# Lecture notes: an antibody Fv against the tryptophan and arginine surface of SdhE

The chemical problem is a mixed surface. On the target, the FAD assembly factor SdhE from a Betaproteobacteria bacterium, five arginines (R9, R11, R13, R15, R16) crowd around one tryptophan, W12, with L19 and D22 a little further along. A binder must cover a large aromatic ring while giving the neighboring positive charges something to pair with. Structures and outcomes here are both computed, never measured, so read every binding effect as a prediction.

Target, SdhE: MVTHTELNRMRWRCRRGMLENDLILTRFLDLRGEGITDQEVVALDRLLGLSDNELWDLLAGRQEPVDVAVKPLLDALRAI

Starting antibody, VH and VL: VH: EVQLVESGGGLVQPGGSLRLSCAASEFNFSNHQMSWVRQAPGKGLEWVSVIGVGGQPDYADSVKGRFTISRDNSKNTLYLQMNSLRAEDTGVYYCARHEGQTIDYWGQGTLVTVSS VL: DIQMTQSPSSLSASVGDRVTITCQASQDIDNKLNWYQQKPGKAPKLLIFDATKLQTGVPSRFSASGSGTDFTFTISSLQPEDIATYYCHQSFDPPLTFGQGTRLEIK

Structure prediction before any mutation:
Amino acid sequence: MVTHTELNRMRWRCRRGMLENDLILTRFLDLRGEGITDQEVVALDRLLGLSDNELWDLLAGRQEPVDVAVKPLLDALRAI
Amino acid sequence: EVQLVESGGGLVQPGGSLRLSCAASEFNFSNHQMSWVRQAPGKGLEWVSVIGVGGQPDYADSVKGRFTISRDNSKNTLYLQMNSLRAEDTGVYYCARHEGQTIDYWGQGTLVTVSS
Amino acid sequence: DIQMTQSPSSLSASVGDRVTITCQASQDIDNKLNWYQQKPGKAPKLLIFDATKLQTGVPSRFSASGSGTDFTFTISSLQPEDIATYYCHQSFDPPLTFGQGTRLEIK
Repeated sequence: MVTHTELNRMRWRCRRGMLENDLILTRFLDLRGEGITDQEVVALDRLLGLSDNELWDLLAGRQEPVDVAVKPLLDALRAI
Repeated sequence: EVQLVESGGGLVQPGGSLRLSCAASEFNFSNHQMSWVRQAPGKGLEWVSVIGVGGQPDYADSVKGRFTISRDNSKNTLYLQMNSLRAEDTGVYYCARHEGQTIDYWGQGTLVTVSS
Repeated sequence: DIQMTQSPSSLSASVGDRVTITCQASQDIDNKLNWYQQKPGKAPKLLIFDATKLQTGVPSRFSASGSGTDFTFTISSLQPEDIATYYCHQSFDPPLTFGQGTRLEIK
């Protein structure tokens, strides 16, 4: 489970400078709040390992993830 | 090349207010997080505040509740509203651009003096 | 809050010397450590980001290493124009704190 402090650190990690990505990620964290699941946290960590362009290609539906474990989070992000 | 030009500094009495502006040009302002960083005379750098591309702010504890960071993307301008000023707020205030989370460019600074 | 302890606070060296400055974080900050140069009367300038990466246009005599809590900044052959105060800065988590600075002078 994430604490309030852990959520705030995730918010900082998601502020990367590409407007489209940053807004989608921020909106997702706002909607989930401290209710973000452990599976979502692990998936988010994997997505944050990508470059901004790679992440945008996934969010925009231009590519599909190689790692199927991130797909549920990616689907939620695409719906925002 | 990136340009950041601060203005609005001056002499003010304790308890007073000032509003700093930073005019940004030669880059896409709306795609960058922005910070204010200050430096007291003869002292080191102190981070004051950052604002995200979506407008979410963070503040140093020393200024929280007294300072407000904001941005107007239509004017390519960053602001710092400083209220309840104290002598320890005296210093040069730099506008700073982030590339992602890293500060990569700085303005020339504007001097704020808080003195009786 | 993450405290950044920089060492030494000042040093004096000769042109051509190898200069080393260290920075220690009060907690693990991965590689989110940056180095800045500030010449007298001027704004800071980014030299190194993400602990080891040289910013575009920065001379190759500047380098850095480290991760976690212990970071090192090196000038391989000191030049007269390197007189400045050097700061480390963590971008891992707000508040985004600076080290106290190292004033570098030429003998």

Residues are numbered sequentially along each chain. In the starting model, W12 is covered by VH Q33, V50 and Q101 and by VL P94 and L96. VH D58 forms a salt bridge with R15, VH V53 packs on L19 and D22, and VL F92 and D93 lie against R9. This antibody is the first parent sequence.

1. The first mutant carries VH S30F and Q33V. S30 has no steady contact with the target; Q33 packs on W12 and R15 and hydrogen-bonds to both the backbone and the side chain of R15. The S30F/Q33V variant binds the target far worse, probably, and the parent sequence stands. F30 finds no steady contact, V33 keeps only packing on R15, and the D58 salt bridge disappears. A likely reason is that valine cannot replace glutamine's hydrogen bonds.

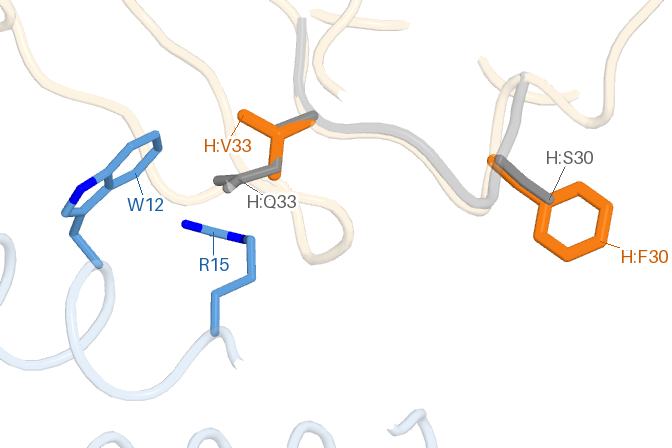
Close-up of VH Q33V and S30F, old side chains gray and new ones orange, with target residues W12 and R15 in blue. Each close-up shows one of several predicted models, with close polar atoms joined by dashes; the text counts only contacts that most of the models share.

2. The second mutant changes two VL residues in CDR-L3, P94V and L96Y. Both old side chains pack on W12. Here P94V with L96Y lowers binding by a wide margin, according to the model, and the parent sequence is kept. The predicted placement is too uncertain to read new contacts from, so the cause stays open, as does each mutation's share.

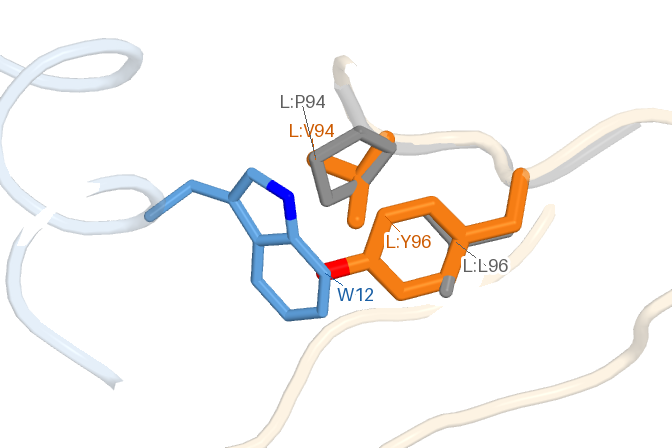
Close-up of VL P94V and L96Y, with target residue W12.

3. The third mutant combines VH G100V with VL D93S and L96F. G100 makes only slight contact with R16, D93 packs on R9, and L96 packs on W12. The thing to know about this trio is that it is predicted to weaken the interaction with the target severely; the parent sequence is unchanged. Again the model settles on no reliable placement. Losing the negative charge of D93 near R9 may contribute, but the three effects cannot be separated.

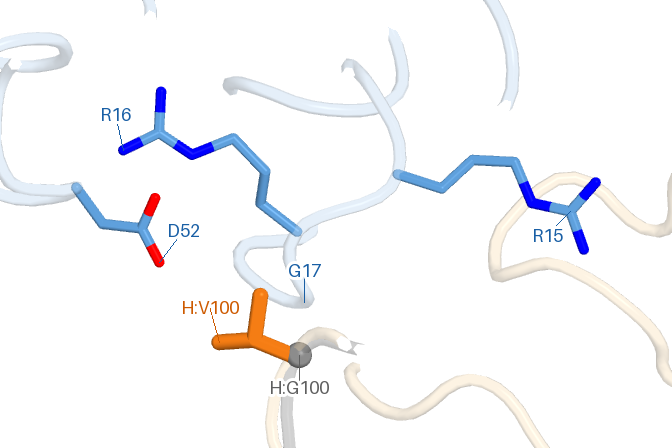
Close-up of VH G100V, with target residues R15, R16, G17 and D52.

4. The fourth mutant has VH Q33Y and I51R and VL F92Y. Q33 holds W12 and R15 as before, I51 just grazes R15, and F92 packs on R9 while its backbone hydrogen-bonds to W12. The Q33Y/I51R/F92Y variant binds the target worse, probably, and is set aside. The whole pose shifts. Y33 still packs on W12 and R15 but without the hydrogen bonds, R51 has no steady contact, and Y92 keeps the backbone bond but not the packing on R9. The D58 salt bridge is also lost. Adding a positive R51 near R15 plausibly hurts, though the shift blurs any single cause.

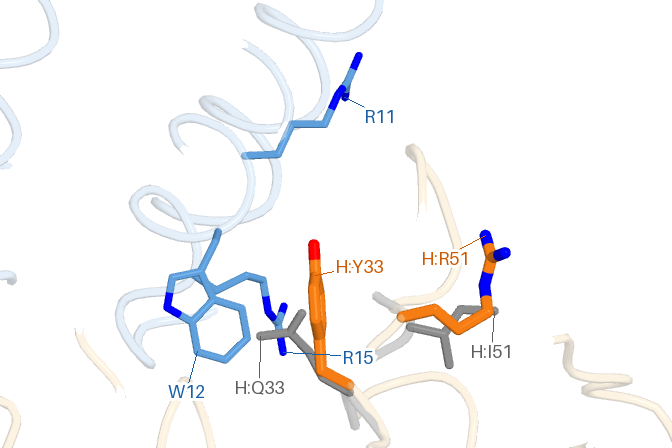
Close-up of VH Q33Y and I51R, with target residues R11, W12 and R15.

5. The fifth mutant has VH N31R and V53F and VL F92W. N31 lies at the edge of the interface near G17, V53 packs on L19 and D22, and F92 serves R9 and W12. Here the three mutations together lower binding, by prediction, and the parent sequence stays. R31 now packs on L19, F53 on R15 and D22, and W92 on R13 instead of R9. The backbone hydrogen bond from Q56 to R15 and the D58 salt bridge both vanish. The new packing probably does not repay those lost polar contacts.

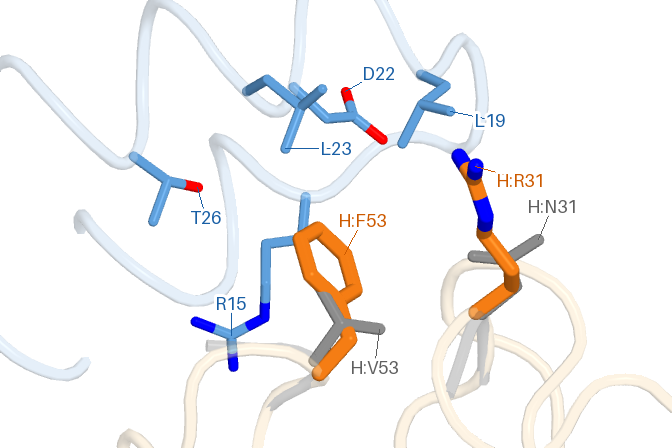
Close-up of VH V53F and N31R, with target residues R15, L19, D22, L23 and T26.

6. The sixth mutant carries one mutation, VH G100R, in CDR-H3. G100 has no side chain to offer and only skims R16. The thing to know about G100R is that it is predicted to strengthen the interaction with the target, and the mutant becomes the new parent sequence. R100 forms a salt bridge with D52, hydrogen-bonds to the backbone of L50 and packs on R16. Pairing with D52 probably outweighs the like charge of R16. Elsewhere, the backbone of VL F92 lets go of W12.

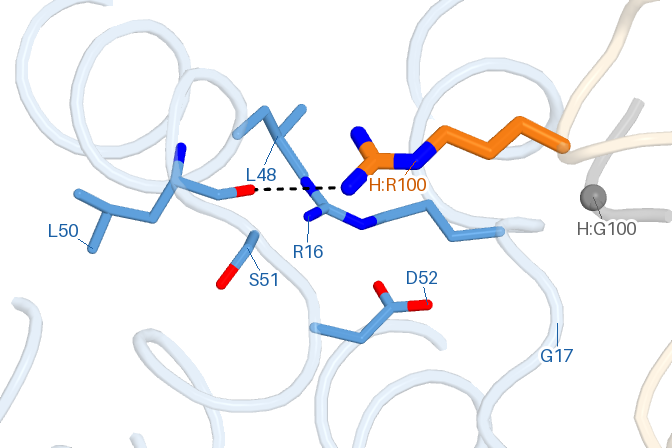
Close-up of VH G100R, with target residues R16, G17, L48, L50, S51 and D52.

7. The seventh mutant adds VH V53I with VL D30E and K32E. In this parent V53 packs on G17, L19 and D22, while D30 and K32 have no steady contact. The V53I/D30E/K32E variant binds the target better, probably, and replaces the parent sequence. I53 adds M18 to its packing, E30 forms a salt bridge with R9, and E32 still touches nothing steadily. More greasy surface and a new charge pair are both plausible reasons, but the credit is shared.

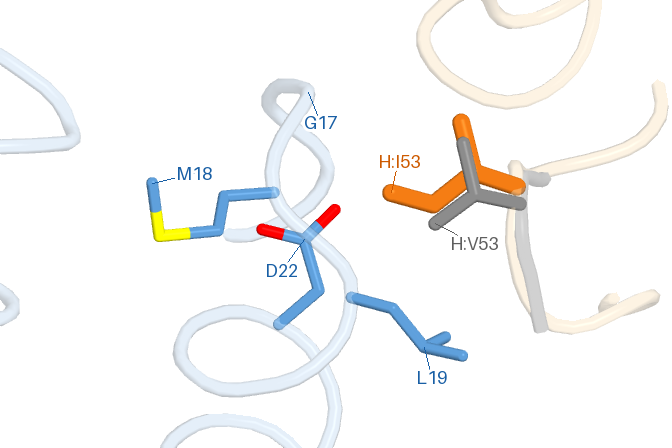
Close-up of VH V53I, with target residues G17, M18, L19 and D22.

8. The eighth mutant is VL S91I alone. S91 hydrogen-bonds to W12 through its backbone. Here S91I lowers binding drastically, by prediction, so the parent sequence remains. I91 keeps that backbone bond, yet VH Q33 no longer packs on W12. The bulk of isoleucine may disturb its surroundings, but the contacts explain only part of so large a loss.

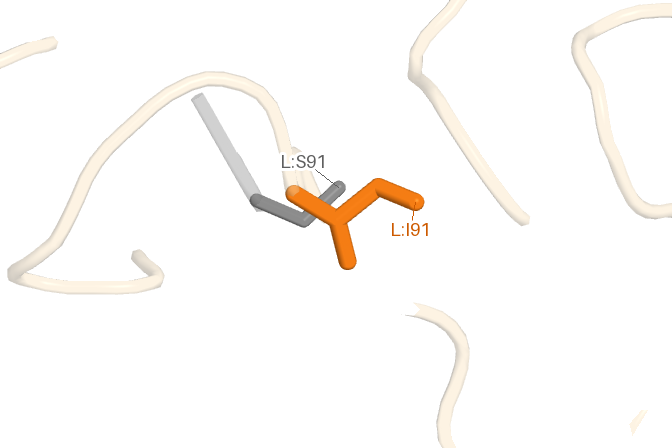
Close-up of VL S91I, with no target residue close enough to be drawn.

9. The ninth mutant is VL L96D alone. L96 packs on W12. The thing to know about L96D is that it is predicted to weaken the interaction with the target profoundly; the parent sequence holds. D96 has only a marginal contact with W12, and VH Q33 loses both its packing on W12 and its hydrogen bond to the backbone of R15. A small charged group is probably a poor substitute for a greasy one against tryptophan.

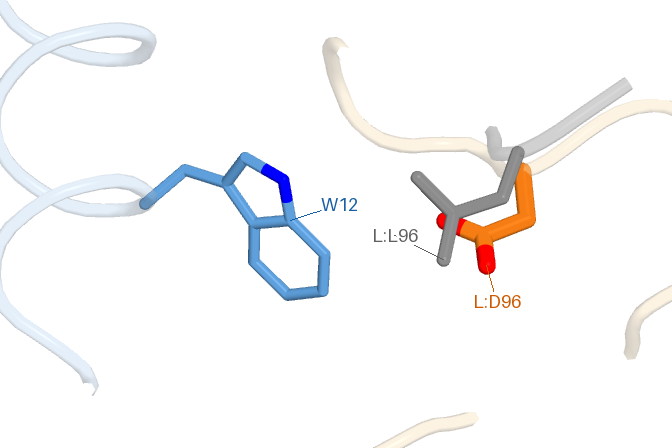
Close-up of VL L96D, with target residue W12.

10. The tenth mutant is VL F92Q alone. F92 now packs on R9 and hydrogen-bonds to it through its backbone. The F92Q variant binds the target far worse, probably, and is not carried forward. The backbone bond moves to W12, the packing on R9 goes, and so does the neighboring E30 salt bridge. Glutamine lacks the aromatic face that lies against R9, which is a reasonable explanation.

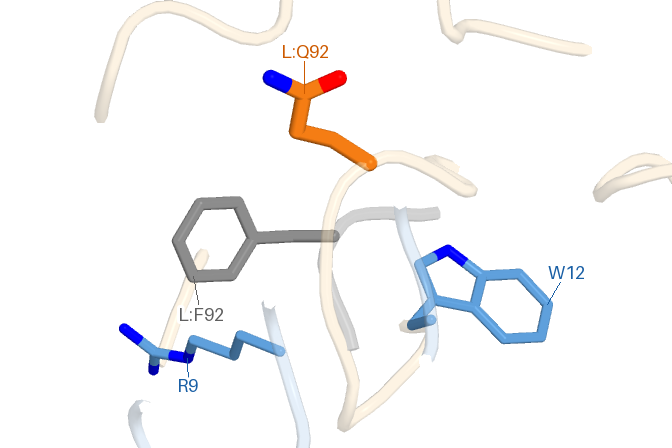
Close-up of VL F92Q, with target residues R9 and W12.

11. The eleventh mutant is VH Q101S alone. Q101 packs on W12 and hydrogen-bonds to the backbones of W12 and R15. Here Q101S lowers binding by a large amount, the model suggests, and the parent sequence is retained. S101 still packs on W12 but makes neither hydrogen bond, and a new one from Q56 to T26 does not compensate. Serine is probably too short to do glutamine's work.

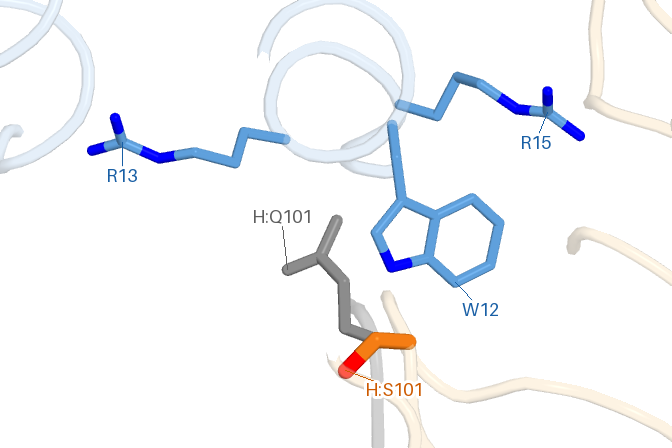
Close-up of VH Q101S, with target residues W12, R13 and R15.

12. The twelfth mutant combines three VH mutations, N31I, I53L and D58E. N31 brushes R16 and G17, I53 packs on G17, M18, L19 and D22, and D58 pairs with R15. The thing to know about this trio is that it is predicted to weaken the interaction with the target, so the parent sequence stays. I31 still only brushes its neighbors, L53 loses D22, and E58 keeps the salt bridge. Q33 also drops its hydrogen bond to the backbone of R15. These small losses fit the result without assigning blame.

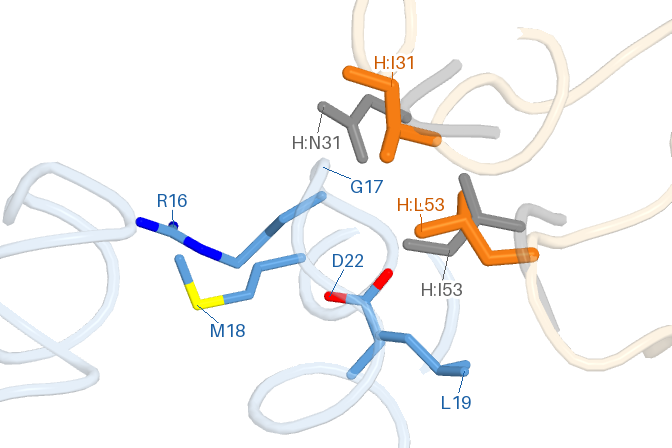
Close-up of VH I53L and N31I, with target residues R16, G17, M18, L19 and D22.

13. The thirteenth mutant has VH N31L, Q33L and Q56W. N31 is peripheral, Q33 packs on W12 and hydrogen-bonds to R15, and the backbone of Q56 hydrogen-bonds to R15. The N31L/Q33L/Q56W variant binds the target far worse, probably, and is dropped. L31 packs on L19 and L23, L33 on W12 and R15, and W56 on R11 and D30. However, the hydrogen bonds to R15 are gone, as are the salt bridges of D58 and VL E30. Greasy contacts seem a poor trade for polar ones beside these arginines.

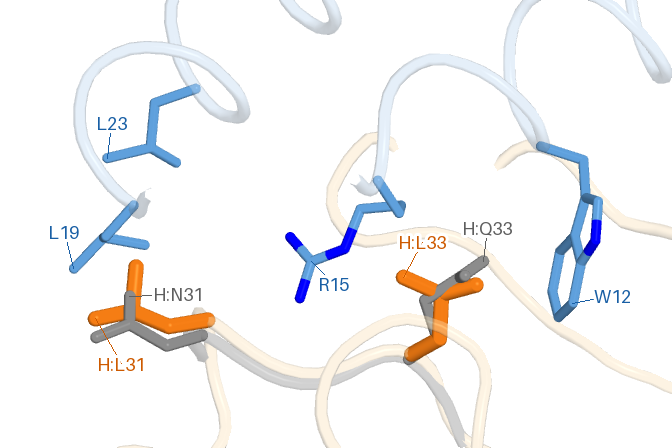
Close-up of VH Q33L and N31L, with target residues W12, R15, L19 and L23.

14. The fourteenth mutant joins VH G52S and I53L with VL L96R. G52 sits at the margin of R15, I53 packs on the G17 to D22 stretch, and L96 packs on W12. Here the trio lowers binding heavily, by prediction, and the parent sequence is untouched. No new contact can be read with confidence. Putting a positive charge at position 96, amid so many arginines, is a plausible problem, but not an isolated one.

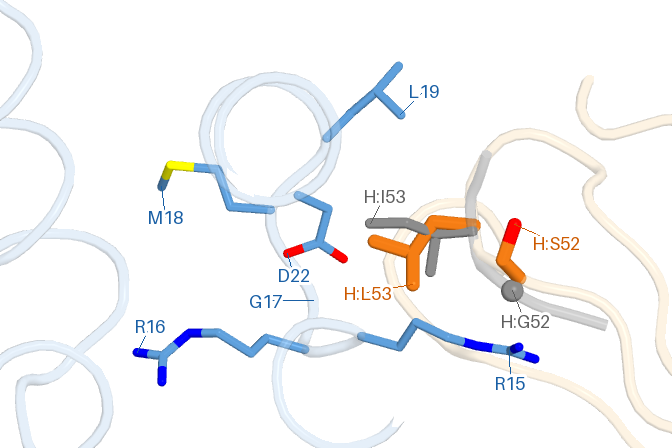
Close-up of VH I53L and G52S, with target residues R15, R16, G17, M18, L19 and D22.

15. The fifteenth mutant pairs VH G54I with VL F92Y. G54 barely meets L19, while F92 packs on R9 and hydrogen-bonds to it through its backbone. The thing to know about this pair is that it is predicted to strengthen the interaction with the target, and it becomes the parent sequence. I54 packs on L23 and T26; Y92 keeps its hold on R9 and adds a backbone hydrogen bond to W12. Q56 also packs on R15, though I53 gives up L19. Added greasy contact from I54 is a likely contributor, but the pair was not split.

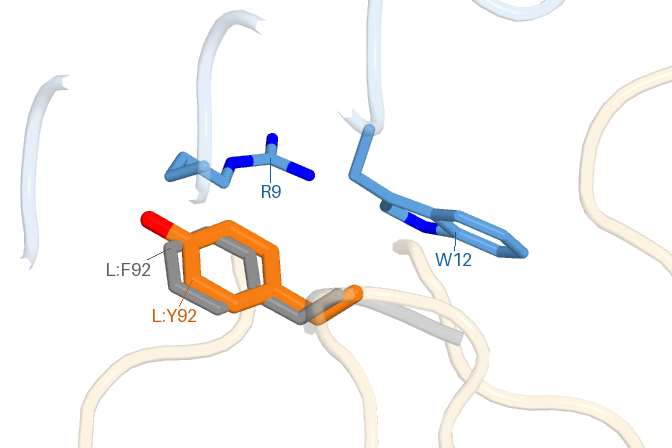
Close-up of VL F92Y, with target residues R9 and W12.

This last mutant is the overall best, predicted to bind far better than the starting antibody. It carries VH V53I, G54I and G100R and VL D30E, K32E and F92Y.

Final antibody, VH and VL: VH: EVQLVESGGGLVQPGGSLRLSCAASEFNFSNHQMSWVRQAPGKGLEWVSVIGIIGQPDYADSVKGRFTISRDNSKNTLYLQMNSLRAEDTGVYYCARHERQTIDYWGQGTLVTVSS VL: DIQMTQSPSSLSASVGDRVTITCQASQDIENELNWYQQKPGKAPKLLIFDATKLQTGVPSRFSASGSGTDFTFTISSLQPEDIATYYCHQSYDPPLTFGQGTRLEIK

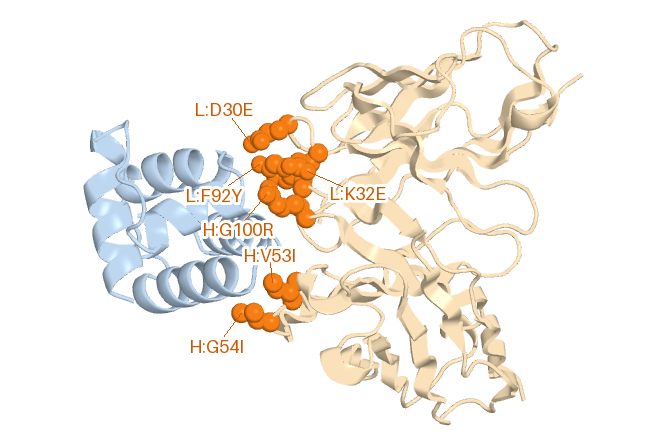
The whole final complex, target pale blue and binder pale orange, with the side chains that differ from the start shown as orange spheres.

**What this target wants from a binder**

The predictions favor a snug, mostly greasy cover over W12, with polar and acidic groups placed for the arginines. The firmest lessons come from single mutations. VL L96 should stay leucine: aspartate alone is costly, and tyrosine, phenylalanine and arginine all appear in failing combinations. VL S91 should stay small, VH Q101 should keep its long polar side chain, and VH position 100 favors arginine, which can reach D52.

VL position 92 favors a ring that packs on R9. Glutamine fails alone; tyrosine appears in one weaker and one stronger mutant, so its edge over phenylalanine is unsettled. VH Q33 looks best as glutamine, since valine, tyrosine and leucine all lose its hydrogen bonds, though never in isolation.

Other advice is more tentative. Isoleucine at VH 53 and 54 and glutamate at VL 30 belong to improved designs, but each arrived in company. VL K32E has no steady contact to explain any benefit. An acid at VH 58 suits R15, with aspartate against glutamate unresolved. Avoid trading the polar contacts to R15 for greasy bulk, and avoid adding positive charge beside the arginines unless, as at VH 100, an acid is there to receive it.